# Editing a nanobody against a 2-oxoglutarate oxidoreductase delta subunit

The target was an archaeal 2-oxoglutarate oxidoreductase delta subunit, possibly one domain of it: MSLNQQTQVSTRGKKSFEVLVIKDRCKECSLCIELCPPKILERDSSYNRFGYRPTRVTDNSKCVGCRICEYACPEFAIFVKEVKQ

The starting nanobody, numbered sequentially rather than by an antibody scheme, was: EVQLAESGGGLVEPGGSLRLSCAASGRGIYIIFLGWGRQAPGKQRELVATIILTGRPVYVDSVKGRFTISRDNAKNTVYLQMNSLKPEDTAVYYCNALVLGPGGYRYLSWGQGTQVTVSS

Here is the predicted structure of the unmutated complex.
Amino acid sequence: MSLNQQTQVSTRGKKSFEVLVIKDRCKECSLCIELCPPKILERDSSYNRFGYRPTRVTDNSKCVGCRICEYACPEFAIFVKEVKQ
Amino acid sequence: EVQLAESGGGLVEPGGSLRLSCAASGRGIYIIFLGWGRQAPGKQRELVATIILTGRPVYVDSVKGRFTISRDNAKNTVYLQMNSLKPEDTAVYYCNALVLGPGGYRYLSWGQGTQVTVSS
């Protein structure tokens, strides 16, 4: 039993990321949309409880994990989570 | 309010290089991000490169390996070293800054732009 020294298949998986939006915190400032390099964020057509159109993710598979949206959001409404493959 | 002053644009042949500079200034401001965007004729403005709080650069795919963003914290200046330029890189290049202003609010500011033309 050698869990600490297991020989691993050397394949390095491509890192994947998930963008999570807490819609009721969003106040529609658009900073995350303007700053997203792959342009995968847009204004939702729906309104949240407080009358704002929150950010939605159009294509999560294109997220590059930069966390710019997370750092820019003044309401702490958007986060980037690494997903293991 | 932040002031952004770009320089370094010009005309260059394909395969050439240019170095853009952008100095940020203003009273009572803190710069969270500095970066570059560009707008080609007839197209929407796109982000090109950003340098985030950790100092890690982020690039769009079309410029990876050719462009390098760097920041001089002492001068509040960001640089974009553009190598192996292609005609497709022709655009007005804009500096941008995400700023933490007085009262703790955040805003995105764009400079006036500097023209880069890659042409024979």

However plausible they seem, the structures and binding effects described here were all computed, not measured.

1. With the starting design as the template, the first edit was F33Y in the binder's CDR1, where Phe33 rested against the target's Ile68. Checked in silico, it looked like a downgrade. The variant had no reliable binding pose, so its contacts could not be read. Tyrosine adds only a hydroxyl, which may have been costly to bury beside a nonpolar side chain.

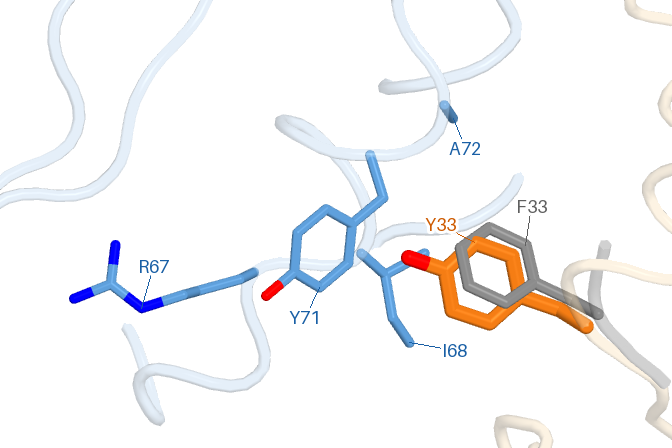
The F33Y edit near the target's Arg67, Ile68, Tyr71 and Ala72, with the old side chain gray, the new one orange and target residues blue. These views use one predicted model apiece and draw its polar contacts as dashes; only those that persist from model to model count as bonds in the text.

2. This variant paired F33G with L108F in CDR3. The binder's Phe33 touched the target's Ile68, while Leu108 lay against the target's Glu34 and Leu35. After these edits, the binder was predicted to hold on more loosely than the template, and its position became uncertain. Glycine removes the ring entirely and could have left a gap, though the two effects could not be separated.

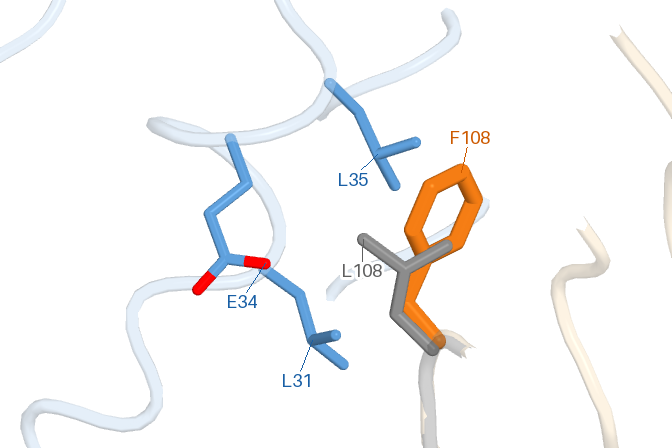
L108F beside the target's Leu31, Glu34 and Leu35, with the variant laid onto the template's pose.

3. Next came N96L and L108F, both in CDR3. Asn96 had no lasting contact with the target, whereas Leu108 met its Glu34 and Leu35. Grafting the pair onto the template loosened its predicted grip. No dependable pose emerged. Either edit might have disturbed how CDR3 sat against these helical target residues.

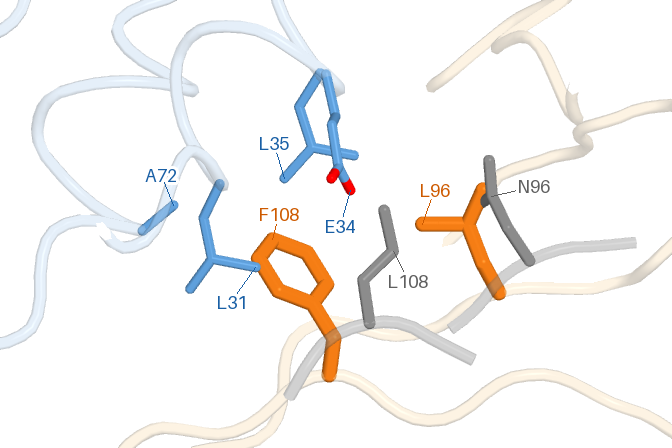
N96L and L108F with the target's Leu31, Glu34, Leu35 and Ala72.

4. I52P changed a CDR2 residue that leaned on the target's Ile68 and Tyr71, and L98E changed a CDR3 residue nestled among its Leu31, Leu35 and Ala72. In silico, this looked like a step down, with no trustworthy pose. Both edits were plausible causes: proline restricts the backbone, and glutamate brings a charge to a greasy patch.

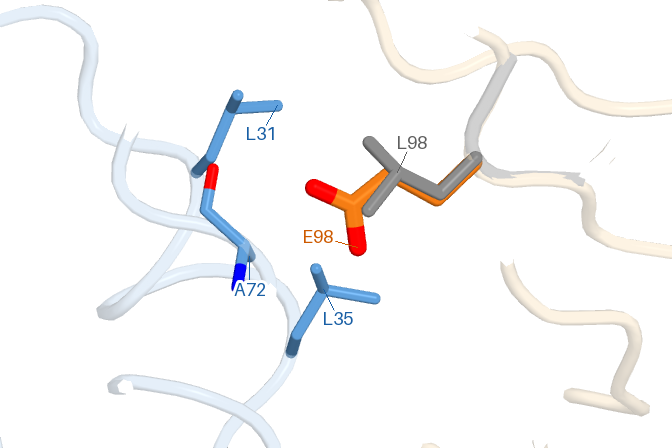
L98E near the target's Leu31, Leu35 and Ala72, with the variant superimposed on the template's pose.

5. F33L and L98N replaced the binder's ring against the target's Ile68 and its leucine against the target's Leu31, Leu35 and Ala72. The resulting binder was expected to hold on less tightly than the template. It could not be placed with confidence. A smaller side chain at 33 and a polar amide at 98 could each have weakened the hydrophobic packing.

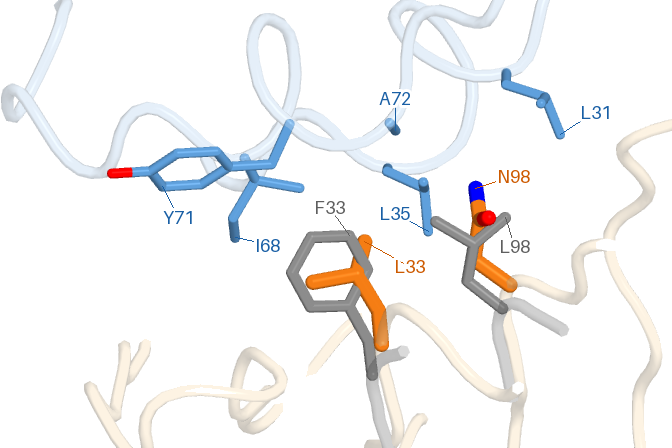
F33L and L98N with the target's Leu31, Leu35, Ile68, Tyr71 and Ala72.

6. This variant combined R56M in CDR2 with V99A in CDR3. Arg56 only grazed the target's Gly65 and Cys66, and Val99 made no persistent contact. Adding the edits left the template's predicted grip about the same. Neither Met56 nor Ala99 steadily touched the target, so there had probably been little to lose at either position.

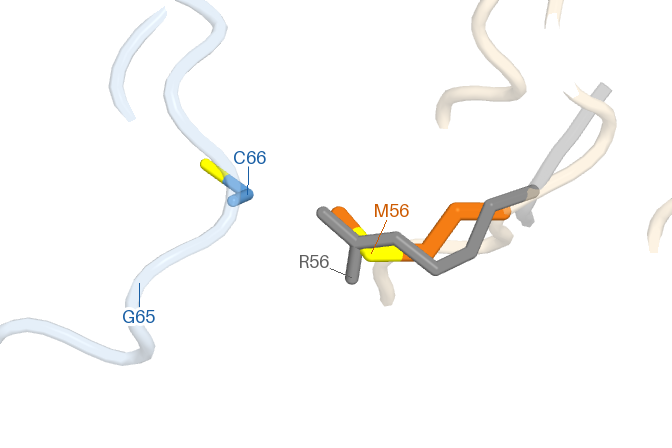
R56M beside the target's Gly65 and Cys66.

7. R56E was tried with R106F. While Arg56 merely brushed the target, Arg106 in CDR3 hydrogen-bonded to the backbone of the target's Tyr71, Ala72 and Cys73 and lay against its Pro74. The computation suggested a poorer binder and gave no settled pose. Phenylalanine's side chain cannot donate hydrogen bonds to backbone carbonyls, a likely cost, although the charge reversal at 56 may also have mattered.

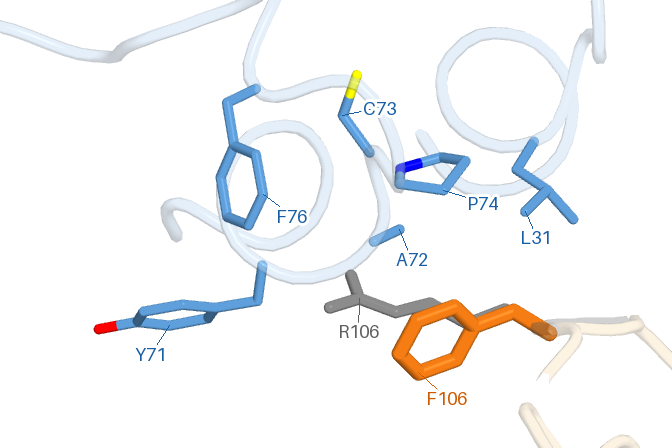
R106F near the target's Tyr71, Ala72, Cys73, Pro74 and Phe76, with the variant laid onto the template's pose.

8. I52S and L108F altered the binder's Ile52, which touched the target's Ile68 and Tyr71, and Leu108, which touched its Glu34 and Leu35. Afterward, the modelled hold was looser than the template's, and the pose was unresolved. Small, polar serine would cover less of that nonpolar surface, but it could not be blamed alone.

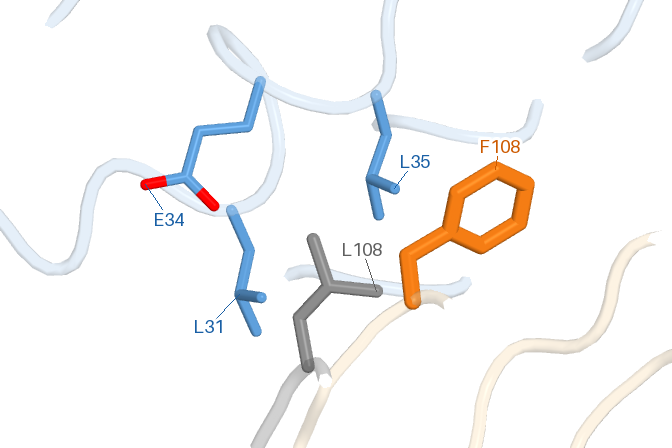
L108F with the target's Leu31, Glu34 and Leu35.

9. F33Y returned alongside Y107E in CDR3. Phe33 sat on the target's Ile68, and Tyr107 had no stable contact. Putting both into the template weakened its predicted grip and left no credible pose. F33Y had done the same by itself, so this said little about glutamate at 107.

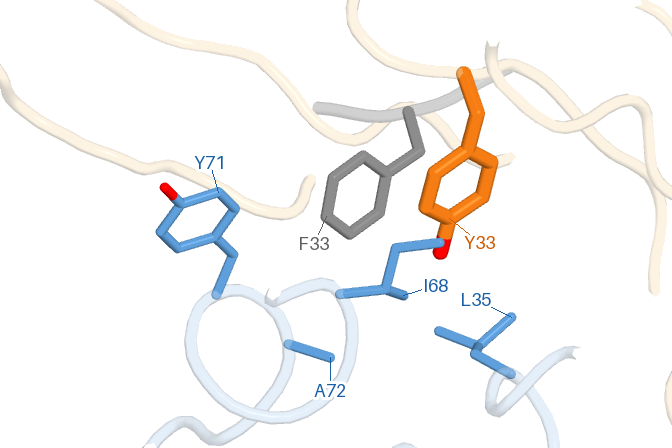
F33Y among the target's Leu35, Ile68, Tyr71 and Ala72.

10. L53I in CDR2 and L100R in CDR3 changed leucines that made no steady contact with the target. Checked in silico, the pair looked like an upgrade, and the variant became the template. Neither new side chain engaged the target consistently, and the binder's Arg106 lost its hydrogen bond to the backbone of the target's Cys73. These contacts did not explain the gain, which may have come indirectly through loop shape.

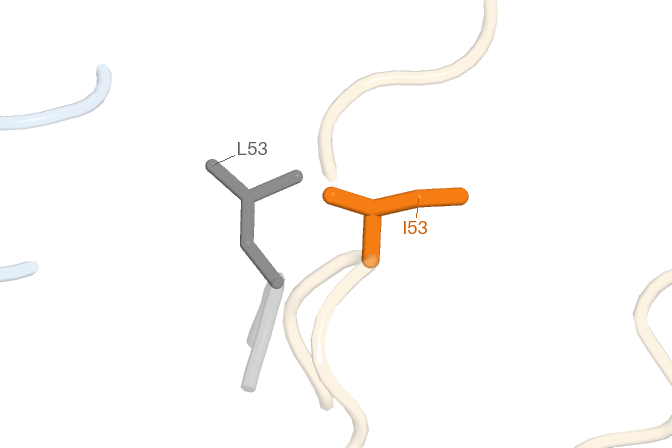
L53I, with no target residue near enough to be drawn.

11. F33Y, G103T and L108F were applied together. In the new template, Phe33 touched the target's Leu35, Ile68, Tyr71 and Ala72. Gly103 in CDR3 had no regular contact, and Leu108 still met the target's Glu34 and Leu35. The variant was predicted to hold on far more loosely than the template, with no reliable pose. The hydroxyl at 33 was again a suspect, though the CDR3 edits may have added to the loss.

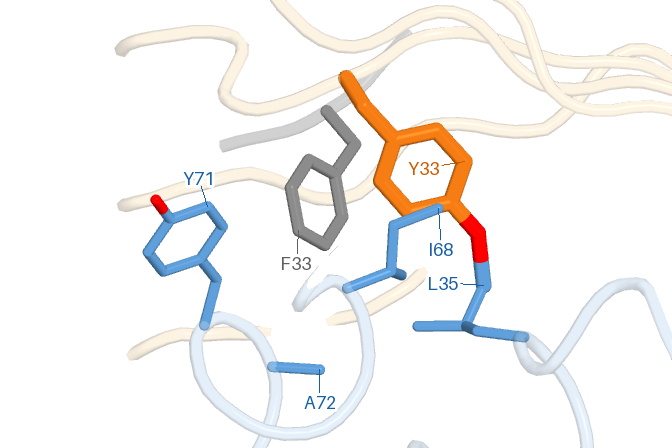
F33Y with the target's Leu35, Ile68, Tyr71 and Ala72.

12. L108F was then tested alone, replacing the leucine against the target's Glu34 and Leu35. Grafting it onto the template loosened the predicted grip, and no clear pose was found. The edit was therefore unfavorable in this particular background, perhaps because the larger ring needed a shift in packing that these surroundings did not support.

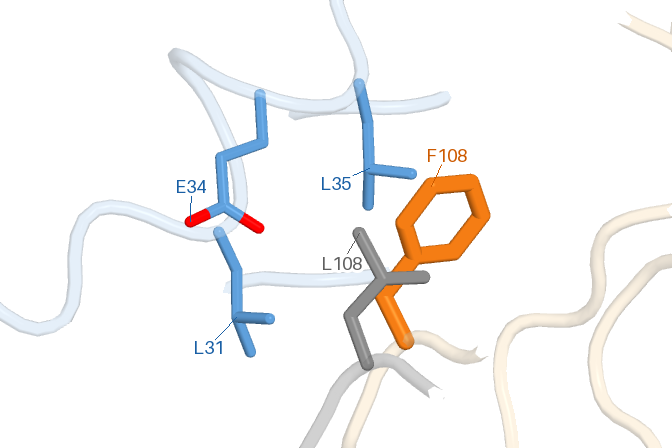
The single edit L108F near the target's Leu31, Glu34 and Leu35.

13. F33Y was paired with I52F. Phe33 contacted the target's Leu35, Ile68, Tyr71 and Ala72, while Ile52 now reached only its Tyr71. In silico, the combination looked like a downgrade, and the binder's placement was uncertain. Since F33Y had been unfavorable alone, the result could not establish how a ring at 52 would fare.

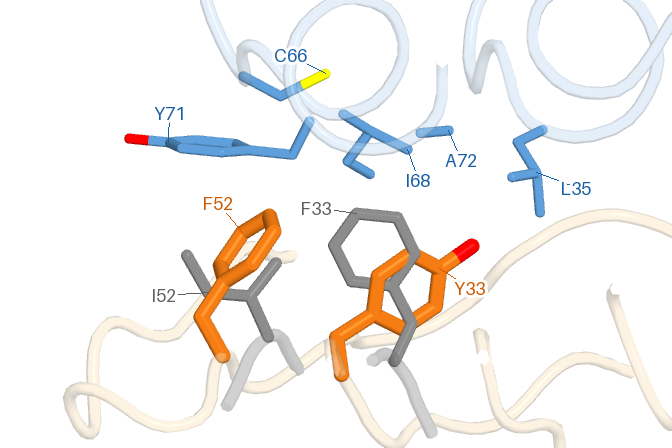
F33Y and I52F with the target's Leu35, Cys66, Ile68, Tyr71 and Ala72.

14. R56M was combined with G101T in CDR3. Arg56 skimmed the target's Gly65 and Cys66, and Gly101 had no lasting contact. After the edits, the binder was predicted to hold on about as tightly as the template, which was retained. Met56 settled against the target's Cys66, while Thr101 made no steady contact. A new contact at the rim was apparently not enough to matter.

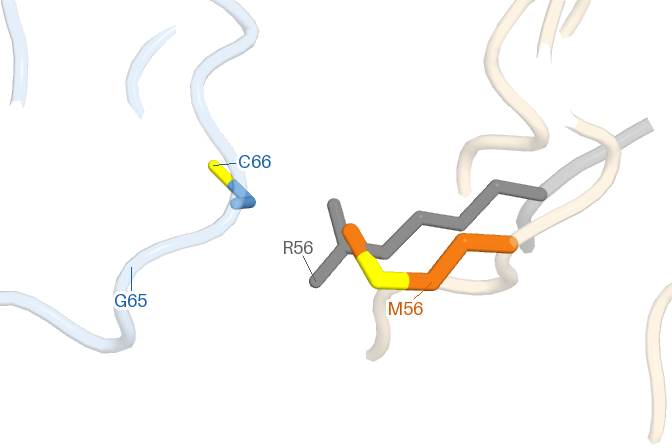
R56M next to the target's Gly65 and Cys66.

15. F33Y, I52F and L108F came next. The old residues touched, respectively, the target's nonpolar patch around Ile68, its Tyr71, and its Glu34 and Leu35. Grafting all three onto the template greatly loosened its predicted grip, leaving no dependable pose. F33Y and L108F had each been unfavorable alone, and their costs may have accumulated.

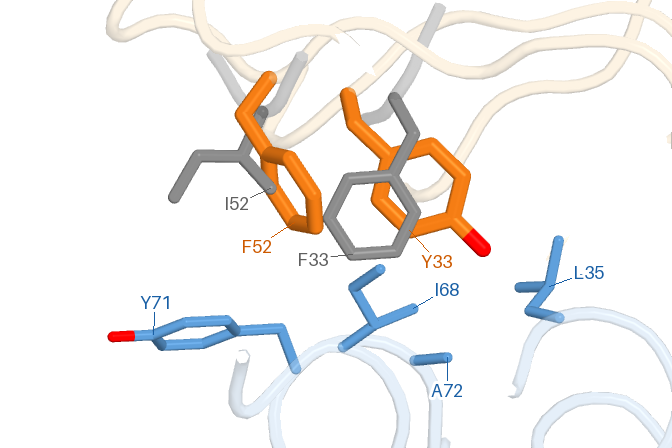
F33Y and I52F near the target's Leu35, Ile68, Tyr71 and Ala72.

16. I29V in CDR1 accompanied L108F. Ile29 had no persistent contact, and Leu108 rested on the target's Glu34 and Leu35. The computed verdict was a weaker binder, without a trustworthy pose. This resembled L108F alone, so trimming residue 29 seemed not to compensate.

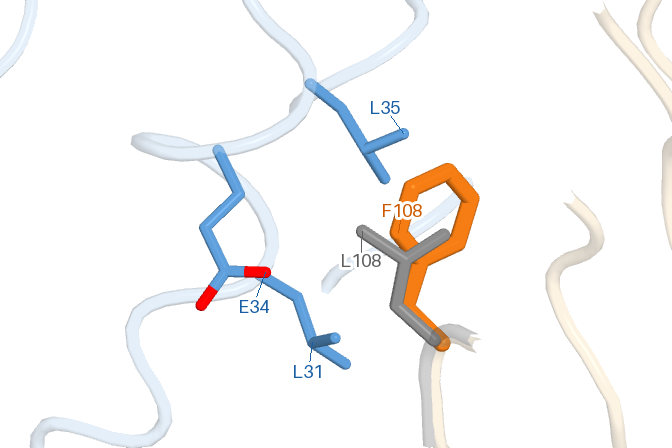
L108F by the target's Leu31, Glu34 and Leu35, with the variant overlaid on the template's pose.

17. I52F was tested by itself, replacing the isoleucine that touched the target's Tyr71. With this edit, the binder was predicted to hold on more tightly than the template, and it became the new template. Phe52 reached the target's Ile68 as well as Tyr71, probably because its broad ring covered more nonpolar surface. In earlier variants, its companion edits had likely masked this benefit.

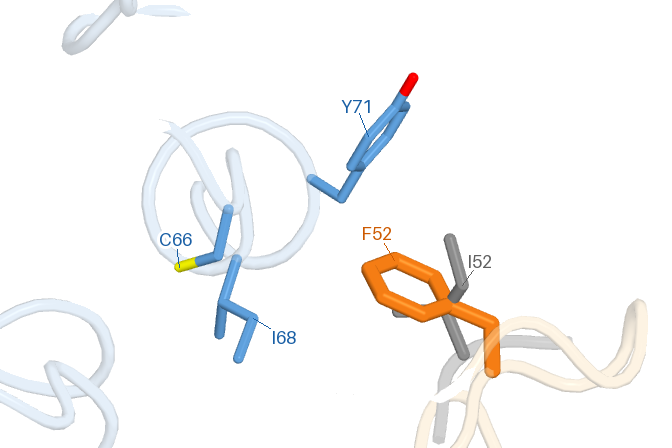
I52F with the target's Cys66, Ile68 and Tyr71.

18. This variant combined L34M in CDR1, T50V in CDR2 and L108F. The binder's Leu34 had no steady contact, Thr50 touched the target's Ile68, and Leu108 met the target's Glu34 and Leu35. Grafting these onto the template greatly improved its predicted grip, and all three were kept. Met34 made no steady contact, Val50 stayed on Ile68, and Phe108 lay against the target's Leu31 and Leu35. The binder's framework residues Arg45 and Glu46 gained salt bridges to the target's Glu34 and Lys39, respectively. The binder's Leu98 traded the target's Leu31 for Tyr71, while Phe33 lost its contact with Ala72 and Arg106 its hydrogen bond there. Swapping threonine's hydroxyl for a methyl plausibly suited Ile68, and the rearrangement may have accommodated Phe108, but no single edit could be credited.

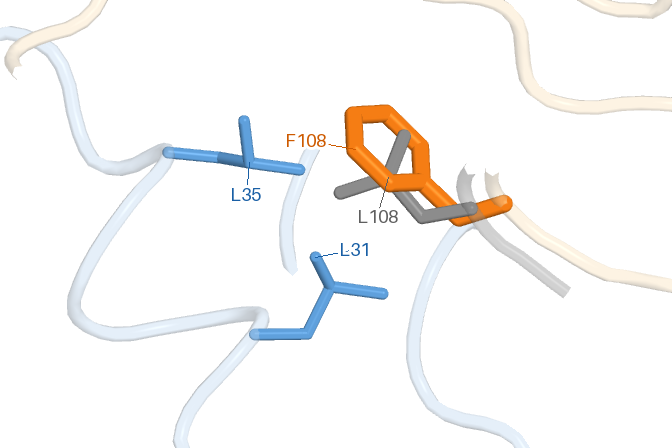
L108F against the target's Leu31 and Leu35, with the previous binder laid onto the new pose.

Variant 18 was the best overall, with a confidently modelled interface and predicted binding far better than the start. It carried L34M, T50V, I52F, L53I, L100R and L108F: EVQLAESGGGLVEPGGSLRLSCAASGRGIYIIFMGWGRQAPGKQRELVAVIFITGRPVYVDSVKGRFTISRDNAKNTVYLQMNSLKPEDTAVYYCNALVRGPGGYRYFSWGQGTQVTVSS

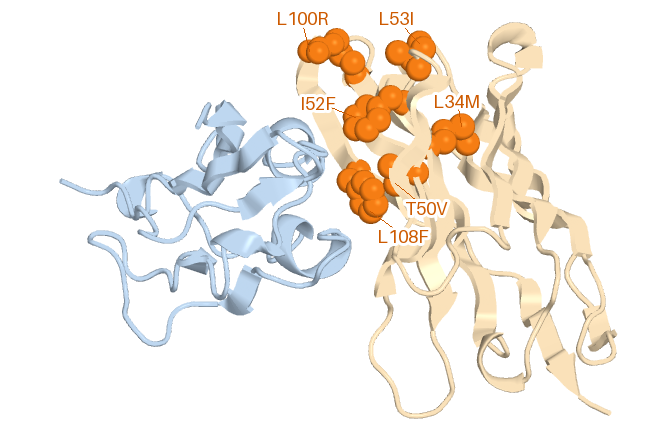
The whole final complex, with the target pale blue, the binder pale orange and side chains that differ from the start as orange spheres.

The predictions favored hydrophobic coverage of the target's helical surface. Around the target's Ile68, Tyr71 and Ala72, they favored a binder with phenylalanine at 33 and 52, valine at 50 and 58, and leucine at 98. The binder's Leu47 and Val60 covered the target's Pro37, and Leu47, Phe108 and Trp110 shared its Leu35. Phenylalanine at 108 was conditional, appearing in an improved variant only with Met34, Val50 and Phe52 present.

Polar groups suited specific partners. The binder's Arg106 hydrogen-bonded to the backbone of the target's Tyr71 and Cys73, and Arg45 and Glu46 complemented the target's Glu34 and Lys39. Arg56 bonded to the backbone of the target's Cys66 in the final model, although methionine had been tolerated there earlier.

The clearest edit to avoid was tyrosine at 33. The predictions also disfavored smaller residues at 33, proline or serine at 52, polar or charged residues at 98, and loss of Arg106, though each of these was tested only alongside another edit.